# Antibody mutations against an S24 family peptidase

The target was an S24 family peptidase from Snodgrassella, possibly a single domain of the full protein. The binder was an antibody Fv. All complexes were modeled, so both the structures and the binding outcomes are predictions, not measurements.

Target sequence: MVEISEEWVRKNIGNDYKNTFIITATDDSMYPTFSNGDLLFVNVAIKCHRGDGVYLIATPKSLLVKRIQATICGDLKIISDNKNYAQETISPAKLKSIHIYGKIEAAFAFKTM

Starting Fv: VH: QVQLVQSGAEVKKPGASVKLSCKASGYDFNRYYLHWVRQAPGQSLEWLGWIIPGFGIAQYSQKFQDRVTITRDTSARTSYMELSSLRSGDTAVYFCARSLIFLGTYAFKYWGKGTLVTVSS VL: DIQMTQSPDSLAVSLGERATINCKSSQSLLNSGGSTLFLAWYQQKPGQPPKVLIYWGSTRASGVPDRFSASGSGTDFTLTISSLQAADVAVYYCHQAFGGQNTFGQGTKVEIK

Structure prediction before any mutation:
């Protein structure tokens, strides 16, 4: 396993370093898309729902990583990719009570051999 | 290089609050998880919570969530931890610690020297 | 809450001999991808903050001698010092961060016999 350094990250993020934060996944709610412990590259310039994708969402008590998908009726689904987790549908008006801090652009997985 | 400079020792009475500071230098303060951990004399380590300074969002230990608040001032590159309703069992050295930024929230590589808080009547 | 239990509480080992410290978690630390990424080991000497030795279950931190190694998965974890030196006299802690909460073992004091 290659040790990841701050220098490695800067080289691989390139010109978008200022808009990229790295967080660690803290549960398996998005498995198999990524696993607990994976590094998630977050584009923090994206502060609103800008199409279907995986987003970093803050509530008053927690920081969550979930898929947001629009329905035909104009509602939004908050989706855990792990099928053992429930999903939630909210109206676009209620999305304002959930703060989007960025969009997940990449995940790096680590495997113990 | 990376340094975490913590505020000086505090003596408090039961029922009071304490607010400790941890000033960071030598790295991009906004991009690293910063943790608060305490150690009572002769005891193991207890995690209090973390903050992501760039987001200003903290997560707390379930044991302490009703009494602990972790904040930061990004311009001062300083995190604060406030513990309320102090009791004698809160006597401990309180550390701040920075994670390995790109490896996870829990591998605490850089530590402050700690701040002793003594709670006595 | 995941409890971490270390054994033994103290350990006396002759110089140059192998020291083995065990740590058991109250529940599995395997993520859905089968990896143990939220287990670390620390060394602490009197009057000093802890020093990370091992992270990601078995990865040695930069500057840590190769006589330190760690293994295990699931609920049972081991830190090994292959040839104890005087500088290794310290208290050792295991640490888990699985599921977003952090807990430490009670510590194992290592002394020279």
């Amino acid at each position: 396993m290659v040790e990841i350094s701050e220098e490695w990250v800067r080289k691989n993020i390139g010109n978008d370093y200022k808009n990229t934060f790295i967080i660690t996944a803290t549960d398996d709610s998005m498995y198999p898309t990524f696993s607990n412990g994976d590094l998630l590259f977050v584009n923090v310039a994206i502060k609103c729902h800008r199409g279907d994708g995986v987003y970093l969402i803050a509530t008053p008590k927690s920081l969550l990583v979930k898929r947001i998908q629009a329905t035909i009726c104009g509602d939004l689904k908050i989706i855990s990719d792990n099928k053992n987790y429930a999903q939630e549908t909210i109206s676009p008006a209620k999305l304002k009570s959930i703060h989007i801090y960025g969009k997940i652009e990449a995940a790096f997985a680590f495997k113990t051999m | 290089q990376v340094q975490l400079v913590q505020s000086g020792a505090e003596v408090k009475k039961p029922g009071a609050s304490v607010k400790l500071s941890c000033k960071a230098s030598g790295y991009d303060f906004n991009r690293y998880y910063l943790h608060w951990v305490r150690q009572a004399p002769g005891q193991s380590l207890e995690w209090l919570g973390w903050i992501i300074p760039g987001f200003g969002i903290a997560q707390y230990s379930q044991k302490f969530q009703d009494r602990v608040t972790i904040t930061r001032d990004t311009s001062a590159r300083t995190s604060y931890m406030e513990l309320s309703s102090l009791r004698s069992g809160d006597t401990a050295v309180y550390f701040c610690a920075r994670s390995l930024i790109f490896l996870g929230t829990y591998a605490f590589k850089y530590w402050g020297k700690g701040t002793l808080v003594t709670v006595s009547s | 809450d995941i409890q971490m239990t270390q054994s033994p509480d103290s350990l006396a080992v002759s110089l140059g001999e192998r020291a083995t410290i065990n740590c058991k978690s109250s529940q599995s630390l395997l993520n859905s991808g089968g990896s143990t990424l939220f287990l670390a080991w620390y060394q602490q000497k009197p009057g000093q903050p802890p020093k990370v030795l091992i992270y990601w279950g078995s990865t040695r931190a930069s500057g840590v001698p190769d006589r330190f190694s760690a293994s295990g998965s699931g609920t049972d974890f081991t830190l090994t010092i292959s040839s104890l030196q005087a500088a290794d006299v310290a208290v050792y802690y295991c640490h888990q961060a699985f599921g977003g909460q952090n807990t430490f073992g009670q510590g194992t004091k290592v002394e020279i016999k």

Numbering is sequential along each chain. Antibody residues are marked HC (heavy chain) or LC (light chain); unmarked residues belong to the target.

The site spanned a helix bearing Glu6 and Val9, a strand running from Thr20 to Thr24, and loops around Asp28 and Asn36. In the starting model, the HC loops covered the helix and strand, while the LC met the Asp28 and Asn36 loops and Phe110. Each mutant was built on and compared with the reference, the best design up to that point.

## 1. HC Y33E + HC F102Y + LC F38D + LC Y55R

HC Phe102, in CDR-H3, rested against Glu6, Val9 and Ile22, and LC Phe38 against Thr24, Asn36 and Gly37. HC Tyr33 grazed Ile23 and Thr24, and LC Tyr55 grazed Glu3. By the model, the mutant was much less likely to bind, and it could not be placed reliably. Putting carboxylates against uncharged surface may have been costly, though no mutation was isolated.

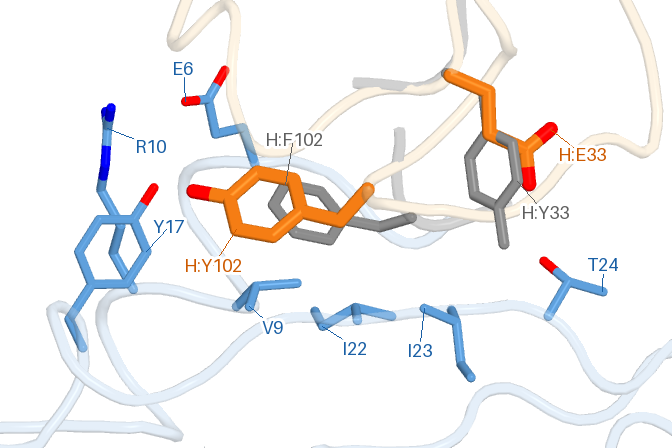
HC F102Y and HC Y33E overlaid on the reference pose near Glu6, Val9, Ile22 and Thr24, with old side chains gray, new ones orange and target residues blue. The close-ups each come from a single predicted structure, whose polar contacts are dashed; some don't hold up in repeat predictions, and the text doesn't count them.

## 2. HC F55S

HC Phe55, in CDR-H2, sat among Phe21, Val44, Leu56 and Tyr101. Predicted binding was weaker with serine, and the pose became uncertain. A small polar side chain probably left this hydrophobic patch uncovered.

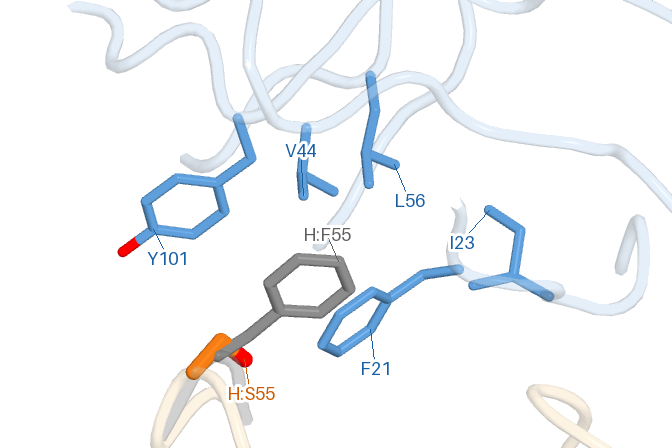
HC F55S overlaid on the reference pose, with Phe21, Val44, Leu56 and Tyr101.

## 3. HC R31T + LC L37V

HC Arg31, in CDR-H1, hydrogen-bonded to the backbone of Tyr17, Lys18 and Thr20 and leaned on Tyr17 and Phe21. LC Leu37 touched Gly37 and Phe110. The pair was predicted to destabilize the complex, and no dependable pose emerged. Threonine lacks arginine's reach and multiple donors, but shortening the leucine could also have contributed.

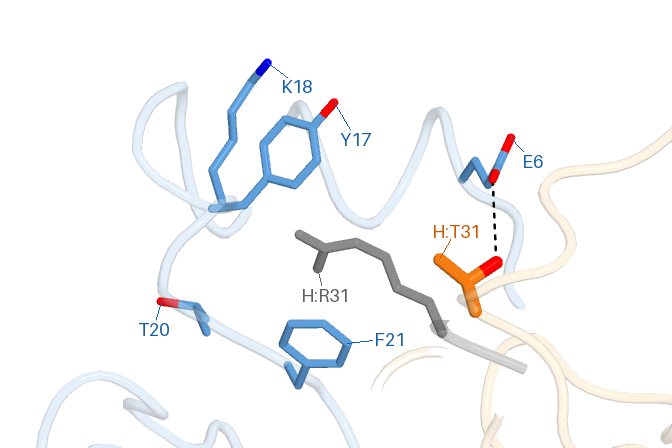
HC R31T beside Tyr17, Lys18, Thr20 and Phe21.

## 4. HC F102Y + LC Y55I

HC Phe102 lay against Glu6, Val9 and Ile22, while LC Tyr55, a framework residue, only brushed Glu3. The combination was predicted to be damaging and left the binding mode unresolved. A hydroxyl may fit poorly beside Val9 and Ile22, although both mutants carrying it also replaced LC Tyr55.

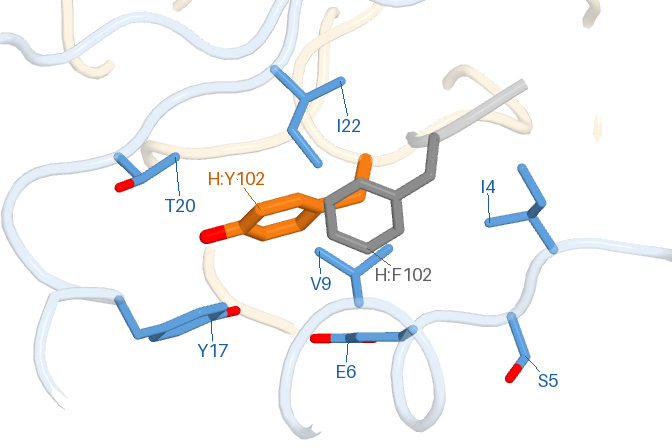
HC F102Y overlaid on the reference pose near Glu6, Val9 and Ile22.

## 5. HC L103F

HC Leu103, in CDR-H3, made only glancing contact with Thr24. Phenylalanine was predicted to stabilize the complex, and this mutant became the reference.

The ring nestled among Ile4, Ile22, Leu39 and Phe110, and the residue's backbone hydrogen-bonded to Thr24. It probably filled a hydrophobic hollow that leucine had left unused. Elsewhere, HC Tyr33 gained a hydrogen bond to the Thr24 backbone, HC Ile52 met Phe21 and HC Phe55 reached Val42, while HC Arg31 released Lys18 and Phe21.

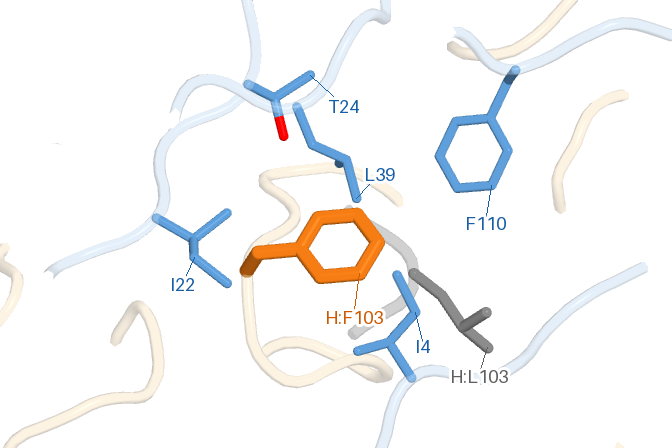
HC L103F among Ile4, Ile22, Thr24, Leu39 and Phe110, with the old binder overlaid on the new pose.

## 6. LC S35K

LC Ser35, in CDR-L1, had bonded to the Phe110 backbone at the start but had no persistent partner in the new reference. With lysine, predicted binding was much weaker.

The lysine found no lasting partner either. The HC Tyr33, HC Ile52 and HC Phe55 contacts just gained disappeared, and HC Arg31 returned to Lys18 and Phe21. This suggests a shift in the whole pose, which the local contacts did not explain.

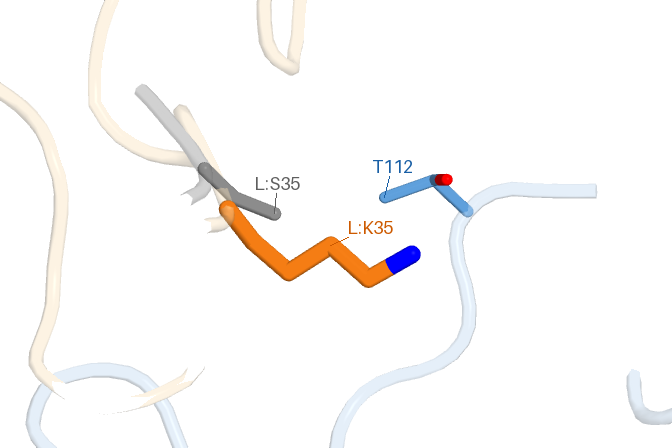
LC S35K near Thr112.

## 7. HC F55Y + HC F103L + HC Y106G + LC F98Y

HC Phe55 and HC Phe103 occupied their hydrophobic sites. HC Tyr106 touched Thr24 and bonded to the Gly37 backbone, and LC Phe98, in CDR-L3, lay on Asn36. This set was predicted to be severely damaging, with no trustworthy pose. Undoing the favorable HC L103F likely contributed, but the other mutations could not be separated from it.

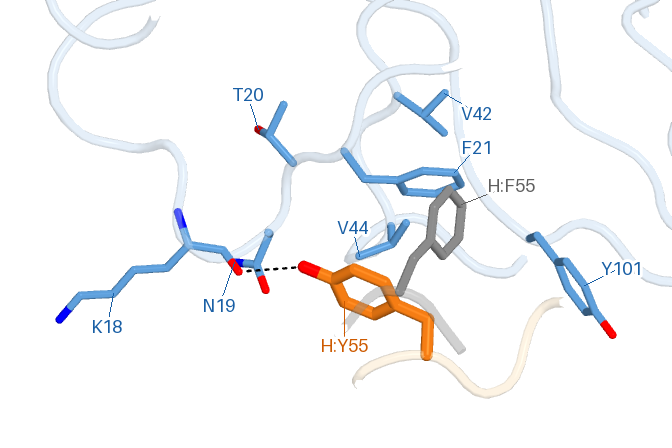
HC F55Y with Phe21, Val42, Val44 and Tyr101.

## 8. HC N30S + HC R31L + HC Y32W + LC T59Y

HC Arg31 hydrogen-bonded to Tyr17 and Thr20. HC Asn30 skimmed Phe21, HC Tyr32 now only skimmed Glu6, and LC Thr59 had no regular contact. The model found this mutant far less likely to bind and gave it no settled position. Leucine's side chain cannot donate hydrogen bonds, making the loss of arginine a plausible cause.

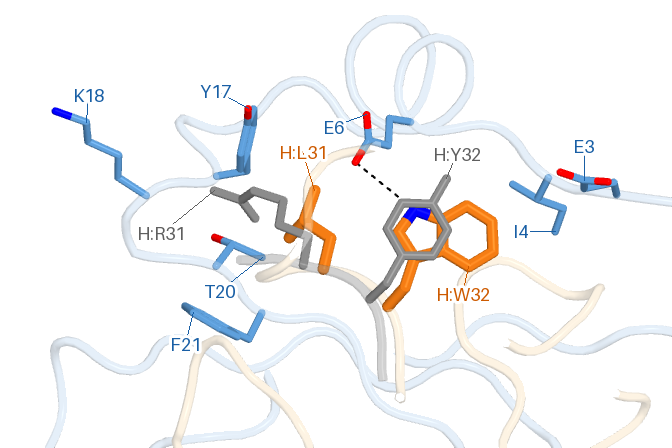
HC R31L and HC Y32W near Glu6, Tyr17, Thr20 and Phe21.

## 9. HC R31M + LC G100Y

HC Arg31 held Tyr17 and Thr20, while LC Gly100 lightly touched Thr26. Predicted binding fell sharply, and the pose was unreliable. Methionine offers length without the guanidinium donors, though a tyrosine could also have crowded CDR-L3. Every replacement of HC Arg31 had fared worse, but always alongside other mutations.

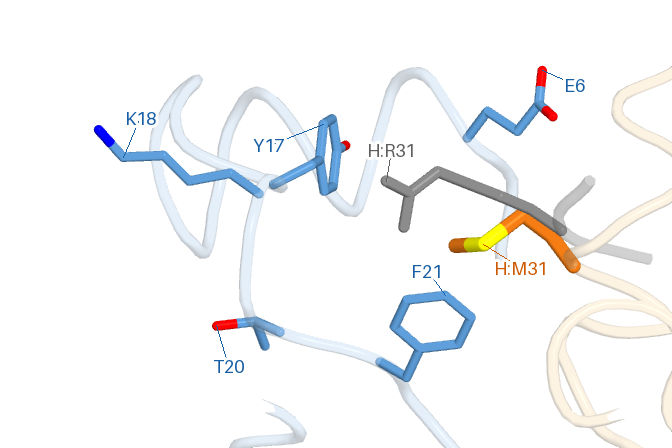
HC R31M beside Tyr17, Lys18 and Thr20.

## 10. HC F55Y + HC Y106F

HC Phe55 was surrounded by Phe21, Ile23, Val42, Val44, Leu56 and Tyr101, and HC Tyr106 bonded to the Gly37 backbone. Adding a hydroxyl to one ring and removing it from the other was predicted to destabilize the complex greatly. No pose could be trusted. Burying a polar group in the hydrophobic patch, losing the Gly37 bond, or both could account for this.

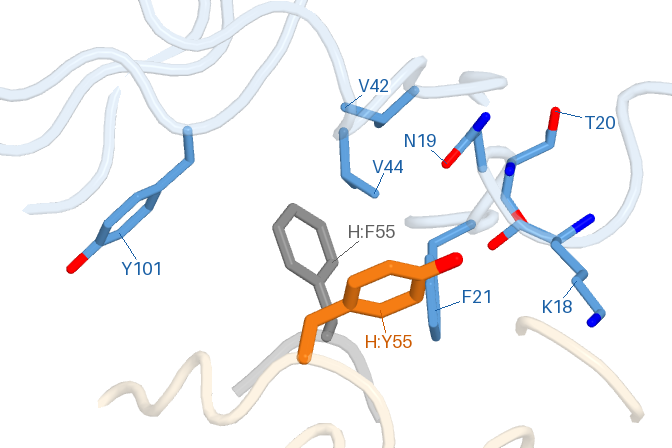
HC F55Y overlaid on the reference pose near Phe21, Val42, Val44 and Tyr101.

## 11. HC Y32W + LC S32W + LC F38L + LC G99R

HC Tyr32 grazed Glu6, LC Ser32 touched Tyr31, LC Phe38 covered Thr24, Asn36 and Gly37, and LC Gly99 shared a main-chain hydrogen bond with Thr26. The mutant was less likely to bind, by the model.

LC Trp32 spread over Asp28, Tyr31, Asn82 and Asn84, with a backbone bond to Asp28. HC Trp32 still only grazed Glu6, and LC Arg99 kept the Thr26 bond. However, LC Leu38 retained only Gly37, and HC Tyr106 lost its bond to that residue. Gains at the rim apparently did not repay losses nearer the center.

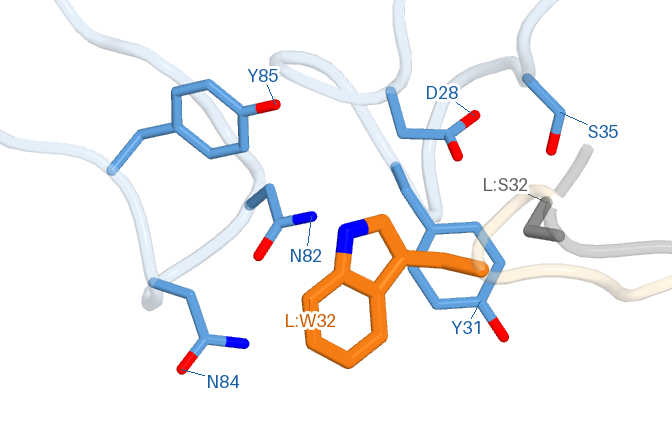
LC S32W with Asp28, Tyr31, Asn82 and Asn84.

## 12. HC Y33L + HC I52T + HC F102P + HC F103M

HC Tyr33 engaged Ile23 and Thr24, HC Ile52 met Phe21, and the two CDR-H3 phenylalanines shared Ile22. Replacing them together was predicted to be highly damaging and left the docking undefined. The set removed aromatic bulk and a hydrogen-bonding hydroxyl along the strand, and proline may have distorted the loop.

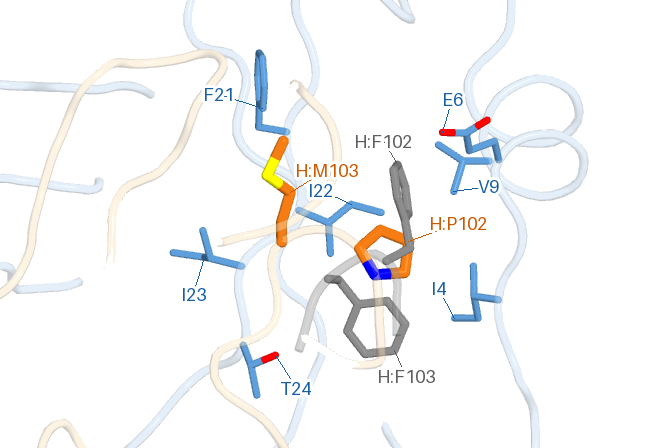
HC F103M and HC F102P overlaid on the reference pose near Ile4, Val9, Ile22 and Thr24.

## 13. LC S35K + LC F98Y

LC Ser35 had no stable contact, and LC Phe98 rested on Asn36. Predicted binding was far weaker for the pair.

LC Lys35 lay against Phe110 and bonded to its backbone, while LC Tyr98 only brushed Asp28 and Asn36. The same HC contacts vanished as in mutant 6, suggesting that the lysine again shifted the pose of this reference.

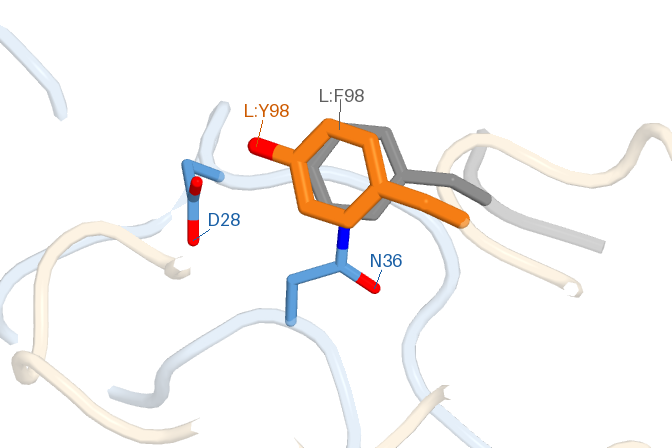
LC F98Y beside Asp28 and Asn36.

## 14. HC D28G + HC Y33H + LC S35G + LC G99Y

HC Asp28 sat near the like-charged Glu6, HC Tyr33 bonded to the Thr24 backbone, LC Ser35 lacked a steady partner, and LC Gly99 bonded to Thr26. The model rated this mutant much less likely to bind and could not position it with confidence. Any relief of charge repulsion may have been outweighed by the shorter reach of histidine or by added bulk in CDR-L3.

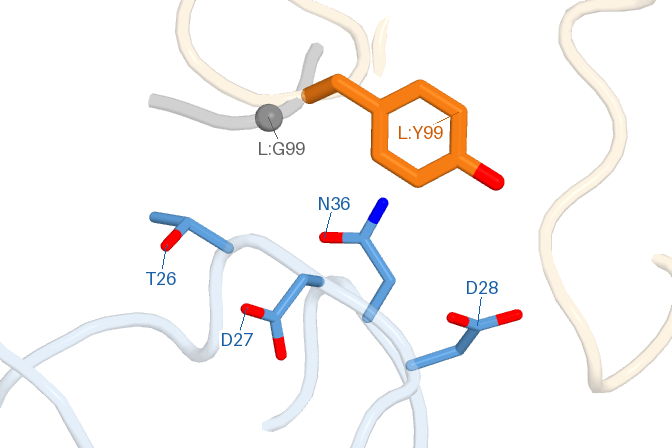
LC G99Y near Thr26, Asp27, Asp28 and Asn36.

## 15. HC S99D + LC F98Y

HC Ser99, at the base of CDR-H3, had no consistent target contact, and LC Phe98 lay on Asn36. The pair was predicted to be advantageous and was carried into the new reference.

LC Tyr98 stayed on Asn36 and added a hydrogen bond to Asp28, a natural partner for its hydroxyl. HC Asp99 remained out of contact, so any effect was presumably indirect. HC Trp50 reached Leu63, HC Phe102 reached Ser5 and the HC Gly104 backbone bonded to Thr24, while HC Tyr106 and LC Leu37 let go of Gly37. Neither mutation was tested alone, and the tyrosine had also appeared in the poorer mutants 7 and 13.

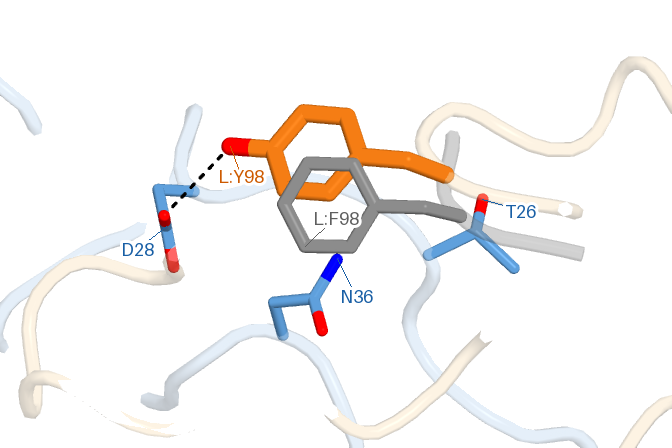
LC F98Y with Thr26, Asp28 and Asn36.

## 16. HC A58P + HC I101G + LC S35K + LC T36S

HC Ala58 skimmed Leu63 and HC Ile101 skimmed Glu3, while LC Ser35 and LC Thr36 had no lasting partners. Predicted binding was stronger, and all these mutations were kept.

LC Lys35 brushed Thr112, and the other new residues made no sustained contact. HC Phe55 and HC Gln59 took up Leu63, and the HC Phe55 backbone bonded to Tyr101. HC Trp50 left Leu63, HC Tyr33 left Ile23 and HC Phe55 left Val42. Proline and glycine may have reshaped their loops, though the contacts did not single out a cause. The lysine's earlier predicted harm apparently depended on its background.

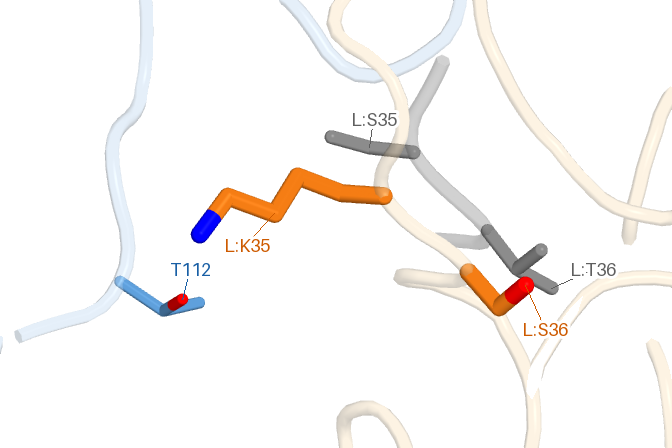
LC S35K and LC T36S near Thr112.

## What the target wants from a binder

Mutant 16 was the best design overall, with a confidently modeled interface and much stronger predicted binding than the start. It carried HC A58P + HC S99D + HC I101G + HC L103F + LC S35K + LC T36S + LC F98Y.

Final Fv: VH: QVQLVQSGAEVKKPGASVKLSCKASGYDFNRYYLHWVRQAPGQSLEWLGWIIPGFGIPQYSQKFQDRVTITRDTSARTSYMELSSLRSGDTAVYFCARDLGFFGTYAFKYWGKGTLVTVSS VL: DIQMTQSPDSLAVSLGERATINCKSSQSLLNSGGKSLFLAWYQQKPGQPPKVLIYWGSTRASGVPDRFSASGSGTDFTLTISSLQAADVAVYYCHQAYGGQNTFGQGTKVEIK

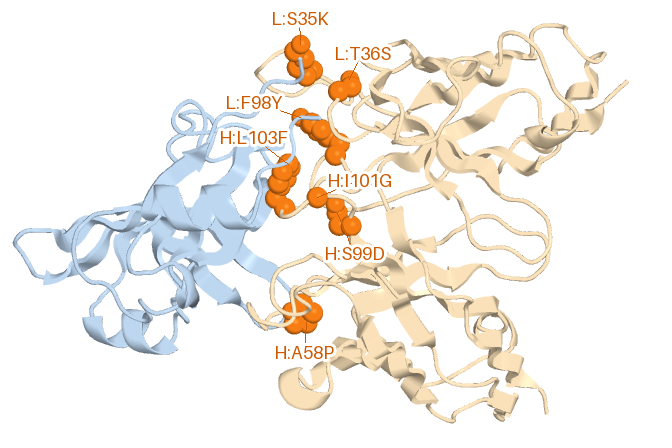
The final complex, with the target pale blue, the binder pale orange and side chains that differ from the start as orange spheres.

The predictions favored nonpolar aromatic rings on both sides of the target's central strand: HC Phe55 against Phe21, Val44, Leu56 and Tyr101, and HC Phe103 among Ile4, Ile22, Leu39 and Phe110. Single mutations supported both. Evidence for HC Phe102 beside Val9 and Ile22, and for LC Phe38 over Thr24 and Asn36, came only from combinations.

Around these rings, the favored designs hydrogen-bonded to exposed target backbone, using the long donor HC Arg31 at Tyr17 and Thr20, HC Tyr33 at Thr24, and the main chain of LC Gly99 at Thr26. LC Tyr98 suited the polar loop surface at Asn36, although its Asp28 bond did not persist in the final model, where LC Ser32 bonded to that residue.

The predictions argued against shrinking the central rings or making them polar, replacing HC Arg31, and trading central contacts for bulk at the rim. Peripheral changes such as LC S35K need judging in each new background, since their predicted effects reached well beyond the residues they touched.